Redesigning a nanobody against a DUF1353 domain-containing protein

Target sequence: MNTLPTPTMKALPEVNRWLLLEPWGFEVKPDKDNSQNWNGPKIFLVPQGFEWDGASKPFHNSSFFVLPSCHWKLVVPSLEHDFMCDNRKLMAEQGVDSVHAARHFRRQLIRYRVNDDGFNDVWEMYTAVRYGGPQWEAYA

Starting nanobody, numbered sequentially along the chain: QVQLVESGGGLVQAGGSLRLSCAASGSISSSSIPGWYRQAPGKQRELVAAIINGGGTVYADSVKGRFTLSRDNAKNTVYLQMNSLKPEDTAVYYCNVESSGNYWGQGTQVTVSS

Here is the predicted structure of the unmutated complex.
Amino acid sequence: MNTLPTPTMKALPEVNRWLLLEPWGFEVKPDKDNSQNWNGPKIFLVPQGFEWDGASKPFHNSSFFVLPSCHWKLVVPSLEHDFMCDNRKLMAEQGVDSVHAARHFRRQLIRYRVNDDGFNDVWEMYTAVRYGGPQWEAYA
Amino acid sequence: QVQLVESGGGLVQAGGSLRLSCAASGSISSSSIPGWYRQAPGKQRELVAAIINGGGTVYADSVKGRFTLSRDNAKNTVYLQMNSLKPEDTAVYYCNVESSGNYWGQGTQVTVSS
């Protein structure tokens, strides 16, 4: 019973998005090199009704990647990262910066086995959000 | 609509144990996010433990290894087993369930004497 958790959602094919049908909770953890001053677990709840468009790729509709942006393995990594990017003020207030968010995205790509389809997909998606996506700092 | 009733609080000596229960009046779906929070006098409410549908069970660092969160879906009940209690654990403990709505219990007092 080691199945990966899957949100309750549906496709909105007319706009190429997903719709969250029930709340989704997730935890953000630091890596060793950015864990200084990390005070306890940081849990966030994505509300039902949240919409997202799969992986946040800087090369929209690019064929560089093995997986399409709407691939099922990308559902959770993109949901959580898109939520953090849409809620940057909340993230900053909670001590989560854009590096934490990008590294969380990479962690979830690996957890959902994106690297089984190609290591380059994880690396390219991570670098796209880390260096090409929204940037913000945590409040002190 | 869900109503939550906490029980199992009380006075206990340091090193002791308590088991808190949170009984729900309605069915709690598997996609719900049940948890326990606590608030000591003069402090902000803080997360103690939660079962999150995207990541399993999460514990505050101060309680890891001492507290265990569990649920019994047949009884619509969530439990917090608190072992090796410390005076710093003294607080009002609140049950919370997030689902289609956000529900809170009225709280149960836990007091740990030294």
């Amino acid at each position: 019973m080691n199945t990966l958790p899957t949100p309750t959602m549906k496709a909105l094919p007319e706009v190429n998005r997903w719709l969250l049908l029930e709340p989704w909770g997730f935890e953000v953890k630091p890596d060793k090199d950015n864990s200084q001053n990390w005070n306890g677990p940081k849990i966030f709840l994505v509300p039902q009704g949240f919409e997202w468009d799969g992986a946040s790729k800087p090369f929209h509709n690019s064929s560089f990647f093995v997986l399409p942006s709407c691939h099922w393995k990308l559902v959770v990594p993109s949901l959580e990262h898109d939520f953090m990017c849409d809620n940057r003020k909340l993230m900053a207030e909670q001590g989560v910066d854009s590096v934490h968010a990008a590294r969380h995205f990479r962690r979830q790509l690996i957890r959902y086995r994106v690297n089984d389809d190609g290591f380059n997909d994880v690396w390219e998606m991570y670098t796209a959000v880390r260096y090409g996506g929204p940037q913000w700092e945590a409040y002190a | 609509q869900v109503q939550l009733v906490e029980s199992g609080g009380g006075l206990v000596q340091a090193g002791g144990s308590l088991r808190l229960s949170c009984a729900a009046s309605g069915s709690i779906s598997s996609s719900s996010i049940p948890g326990w929070y606590r608030q000591a006098p003069g402090k902000q409410r803080e997360l103690v433990a939660a079962i999150i549908n995207g990541g399993g069970t999460v514990y505050a660092d101060s309680v890891k290894g001492r507290f265990t969160l569990s649920r019994d879906n047949a009884k619509n009940t969530v439990y917090l087993q608190m072992n090796s209690l410390k005076p710093e654990d003294t607080a009002v403990y609140y049950c919370n369930v997030e689902s289609s709505g956000n529900y809170w219990g009225q709280g149960t007092q836990v007091t740990v004497s030294s």

Nothing here comes from an assay; every structure and every effect on binding is a model's prediction.

1. We begin with S to P at position 29, in CDR1, and S to A at position 99, in CDR3. This mutant is predicted to engage the target less tightly than the starting design, our current lead. The two serines only graze the target's E22 and P23, respectively, yet the mutant has no reliable pose. Proline may constrain CDR1, but we cannot separate the two replacements.

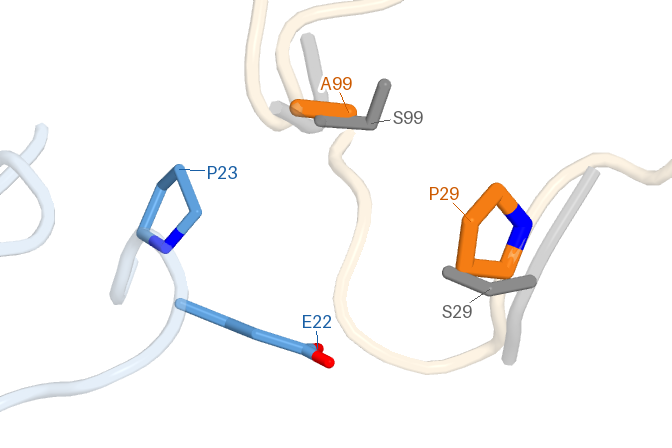
S to P at position 29 and S to A at position 99, laid onto the earlier pose near E22 and P23, with old side chains gray, new ones orange and target residues blue. In every panel, a dashed line is a polar contact in that particular model; only those that persist from model to model count as bonds in the text.

2. S to H at position 100, in CDR3, is likely detrimental to binding, relative to the current lead. The serine has no lasting contact with the target, and with histidine the model cannot place the nanobody with confidence. The ring may be too bulky, though no lost contact explains the result.

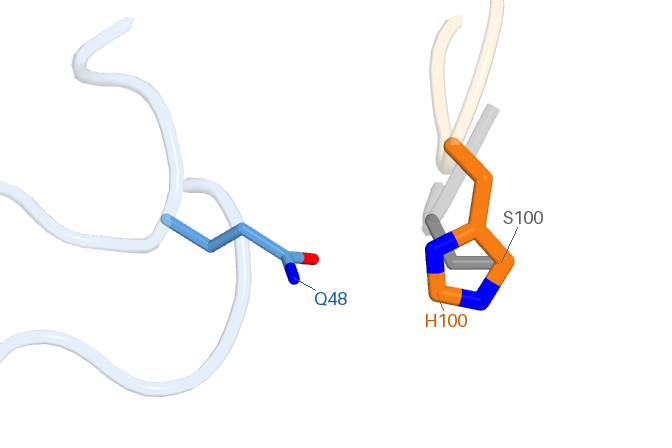
S to H at position 100, with the target's Q48.

3. Here's what S to N at position 31 does in the model: it leaves affinity about the same. This CDR1 serine hydrogen-bonds to the target's E22. Asparagine bonds to the target's T8 instead, while the binder's S29 takes over E22. The rearrangement seems an even trade, and we keep the current lead.

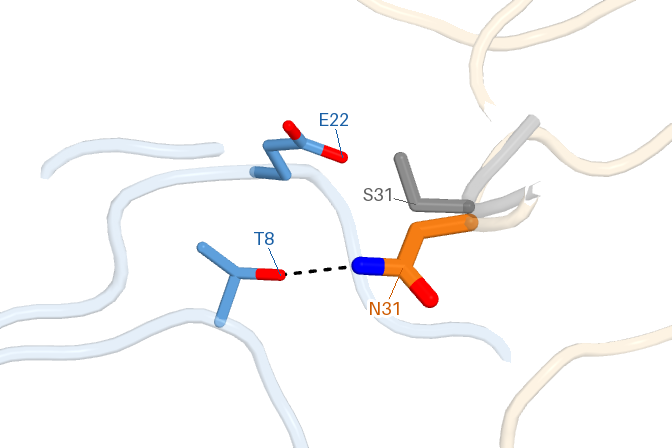
S to N at position 31, with the target's T8 and E22.

4. Taken alone, the mutant with Y to R at position 59 may well bind less tightly than the current lead, by prediction. This CDR2 tyrosine just brushes the target's P41, and arginine leaves the pose uncertain. We have exchanged an aromatic ring for a flexible positive charge, but so faint a contact says little about why that matters.

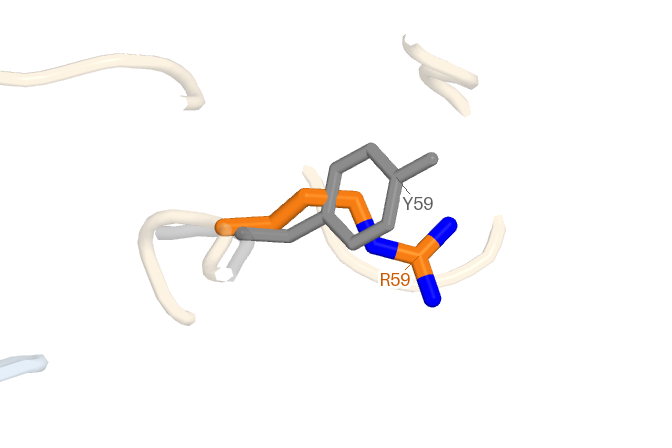
Y to R at position 59, with no target residue close enough to draw.

5. Where E to Q at position 98 is made, predicted affinity climbs. Both side chains at this CDR3 position only skim the target's L45, so the contacts do not explain the gain. Glutamine keeps the shape and drops the charge, which might be easier to accommodate beside a leucine. This mutant becomes the current lead.

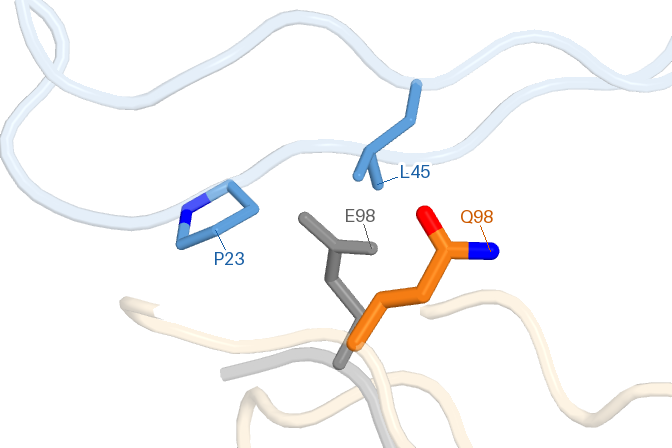
E to Q at position 98, with the target's P23 and L45.

6. Together, S to A at position 32, in CDR1, and S to T at position 100 leave modelled binding essentially unchanged. Neither side chain at 32 holds a steady contact. In the current lead, S100 lightly touches the target's P23 and Q48, and threonine retains only the touch on Q48. Little is at stake, apparently, and we keep neither replacement.

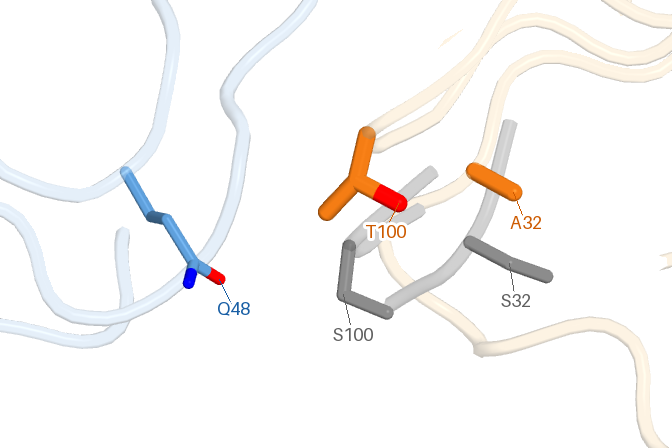
S to T at position 100 and S to A at position 32, with the target's Q48.

7. The binder bearing G to L at position 101 is expected to engage the target about as tightly as the current lead. Neither glycine nor leucine makes a persistent contact from this part of CDR3. A hydrophobic side chain presumably needs a surface to bury itself against, and this one finds none on the target. Glycine stays.

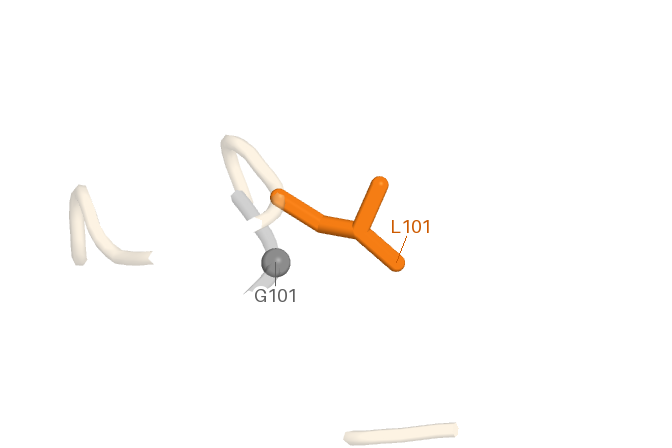
G to L at position 101, with no target residue in drawing range.

8. Combining S to T at position 100 with G to L at position 101 is likely neutral for predicted binding. Threonine again grazes the target's Q48 and gives up P23, while leucine still has no steady partner. Adding threonine to the previous mutant thus makes no evident difference, and the current lead stands.

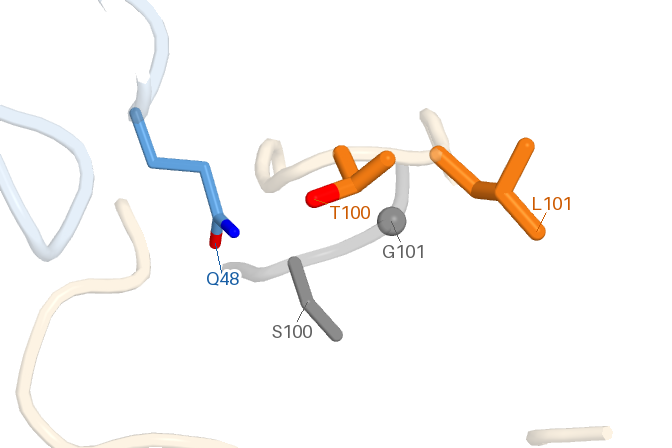
S to T at position 100 and G to L at position 101, with the target's Q48.

9. Here's what G to W at position 54 does: it lowers predicted affinity sharply. This CDR2 glycine forms a backbone-to-backbone hydrogen bond with G25, in a target strand, and its backbone also bonds to R111, in a target helix. With tryptophan, no dependable pose emerges. Backbone bonding demands a close approach, and a large ring probably prevents it.

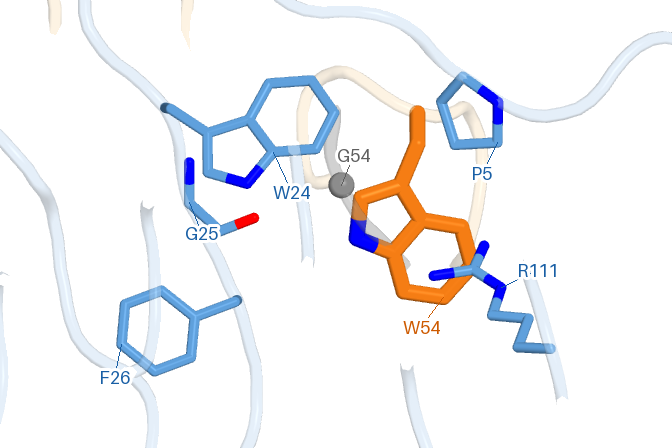
G to W at position 54, laid onto the earlier pose among the target's P5, W24, G25, F26 and R111.

10. Next comes P to T at position 34, in CDR1, with S to T at position 100. The model suggests this mutant may well bind far more tightly than the current lead. Position 34 has no steady target contact before or after, and position 100 still only brushes the target's P23 and Q48. The changes are elsewhere in CDR1. The binder's S32 now rests against the target's P23 and hydrogen-bonds to its backbone, and I33 gains packing on the target's I43, while S31 stops packing against E22. Removing proline may let the loop settle differently, but that replacement is never tried alone, so the credit belongs to the pair. We carry both forward in the current lead.

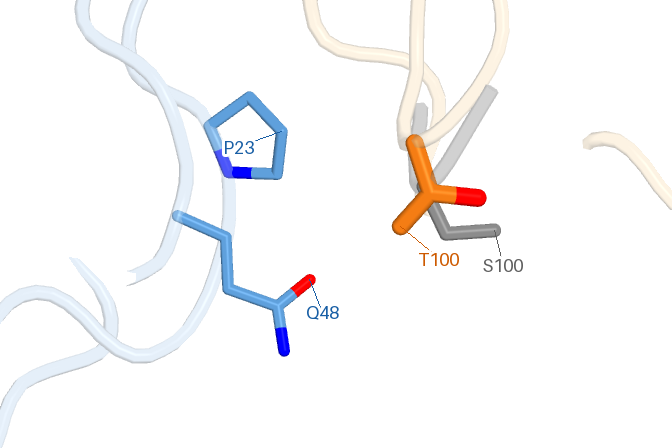
S to T at position 100, with the target's P23 and Q48.

11. With I to V at position 33 and G to S at position 56, computed affinity slips. The binder's I33 lies against both I43 and L45 on a target strand, whereas the shorter valine reaches only I43. Position 56, in CDR2, has no stable contact either way. Lost hydrophobic packing is a plausible cause, though the serine could contribute.

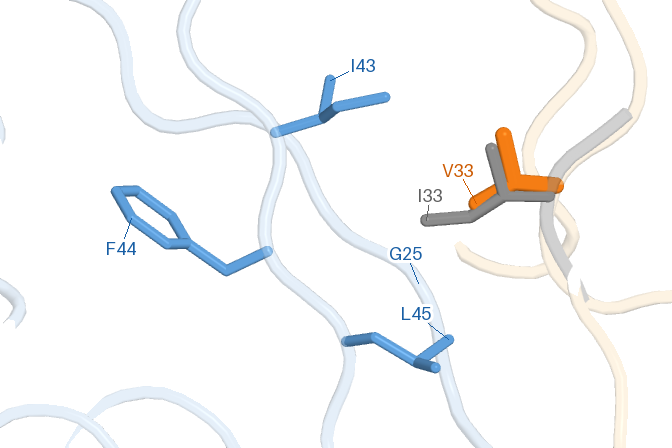
I to V at position 33, with the target's G25, I43, F44 and L45.

12. N to V at position 53 and G to E at position 54, both in CDR2, greatly weaken predicted binding. The binder's N53 hydrogen-bonds to the backbone of the target's P23 and G25 and leans on W24. Valine packs against W24 and G25, but its side chain cannot hydrogen-bond. Glutamate keeps the backbone bond to the target's R111, adds a salt bridge to it, bonds to Q108 and packs against W24 and F26. However, it loses the backbone bond to G25 and comes close to the like charge of the target's E80. Packing on G25 also passes from the binder's I52 to I33. The new contacts apparently cannot compensate for the lost backbone bonds and the repulsion, although we cannot divide the blame between the replacements.

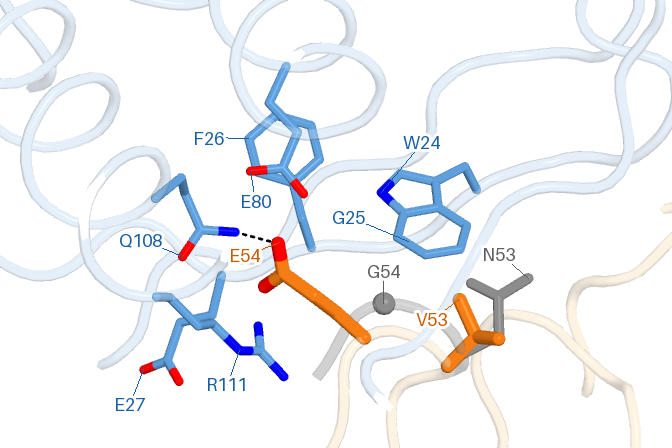
G to E at position 54 and N to V at position 53, with the target's W24, G25, F26, E80, Q108 and R111.

13. The binder carrying T to I at position 57 is modelled as engaging the target about as tightly as the current lead. Neither side chain maintains a target contact from this CDR2 position, so the extra hydrophobic surface seems to go unused. We keep threonine.

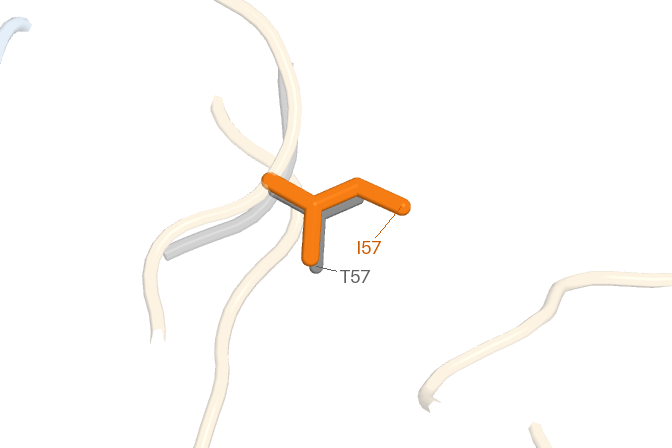
T to I at position 57, with no target residue near enough to show.

14. S to V at position 32 is predicted to be detrimental, relative to the current lead. Valine packs against the target's P23, W24 and L45, but forfeits serine's hydrogen bond to the P23 backbone. That bond seems worth more than the added packing. Recall that alanine is tolerated here in mutant 6, whose parent lacks the bond.

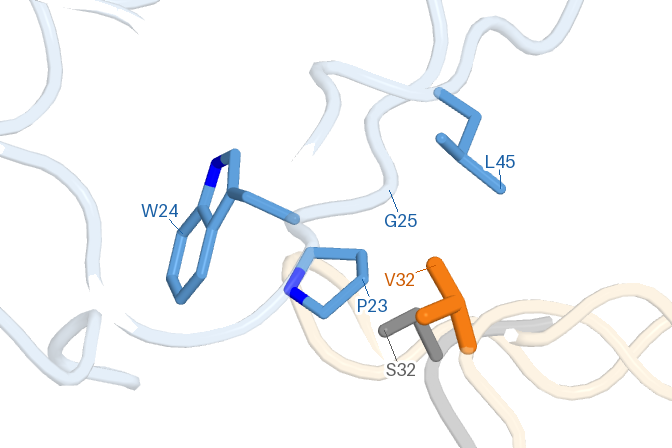
S to V at position 32, with the target's P23, W24, G25 and L45.

15. Here's what S to R at position 32 and I to L at position 52 do together: they lower expected affinity. Arginine packs against the target's E22 and P23 and forms a salt bridge with E22, but loses the P23 backbone bond. In CDR2, leucine keeps isoleucine's contacts with the target's F26, E27 and I43 but releases G25, which the binder's I33 picks up. The missing hydrogen bond echoes the previous mutant, though either replacement could be responsible.

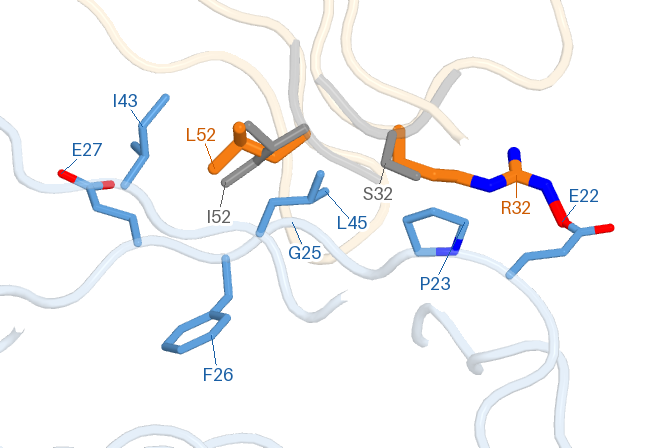
I to L at position 52 and S to R at position 32, with the target's E22, P23, G25, F26, E27 and I43.

16. The mutant with I to E at position 52 and G to I at position 55, both in CDR2, may well bind about as tightly as the current lead, by prediction. Its pose, however, is different. Position 52 gives up the target's G25, F26, E27 and I43, and the glutamate merely grazes L45. Position 55, formerly just skimming the target's P5, G25 and R111, now packs against P23, L45 and P47. New hydrophobic contacts may offset the old ones, so this does not show that glutamate suits the original pose. We keep the current lead.

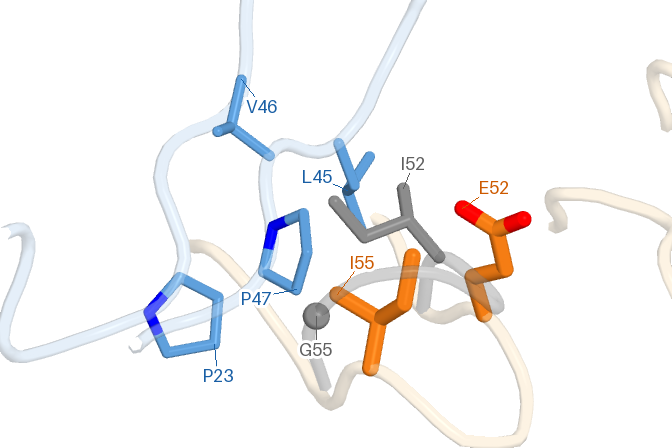
G to I at position 55 and I to E at position 52, with the old binder laid onto the new pose near the target's P23, L45, V46 and P47.

The best design overall is mutant 10, carrying P to T at position 34, E to Q at position 98 and S to T at position 100. It is predicted to bind far better than the starting nanobody, with moderate confidence in the interface.

Final sequence: QVQLVESGGGLVQAGGSLRLSCAASGSISSSSITGWYRQAPGKQRELVAAIINGGGTVYADSVKGRFTLSRDNAKNTVYLQMNSLKPEDTAVYYCNVQSTGNYWGQGTQVTVSS

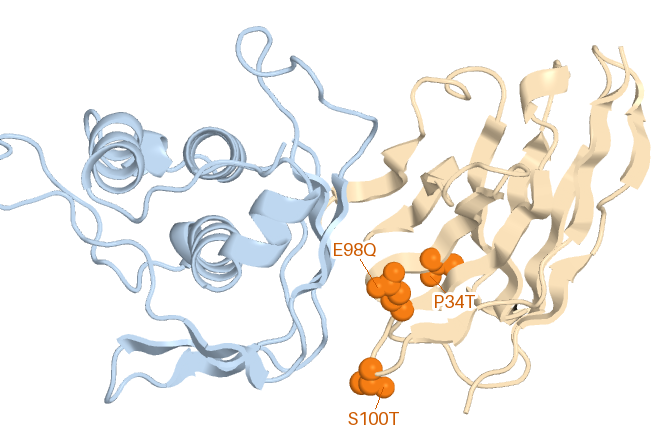
The final complex, with the target pale blue, the binder pale orange and side chains that differ from the start as orange spheres.

So what does this target want? The predictions favor hydrogen bonds to its backbone at P23 and G25, supplied by a small polar serine at binder position 32, asparagine at 53 and glycine at 54, which also bonds to the target's R111. Alongside these, they favor branched hydrophobic side chains: the binder's I33 against I43 and L45, I52 against G25 through E27 and I43, and L47 and V58, both untested, against P41 and I43. Away from the main contacts, they favor neutral glutamine at 98 and the threonine pair at 34 and 100.

They argue against bulk at 54, histidine at 100 and arginine at 59, and more tentatively against shortening I33. Hydrophobic side chains at 57 or 101 bring no predicted benefit. Above all, the predictions favor preserving the bonds to the target's backbone, since mutants that trade them for extra packing or a salt bridge fare worse.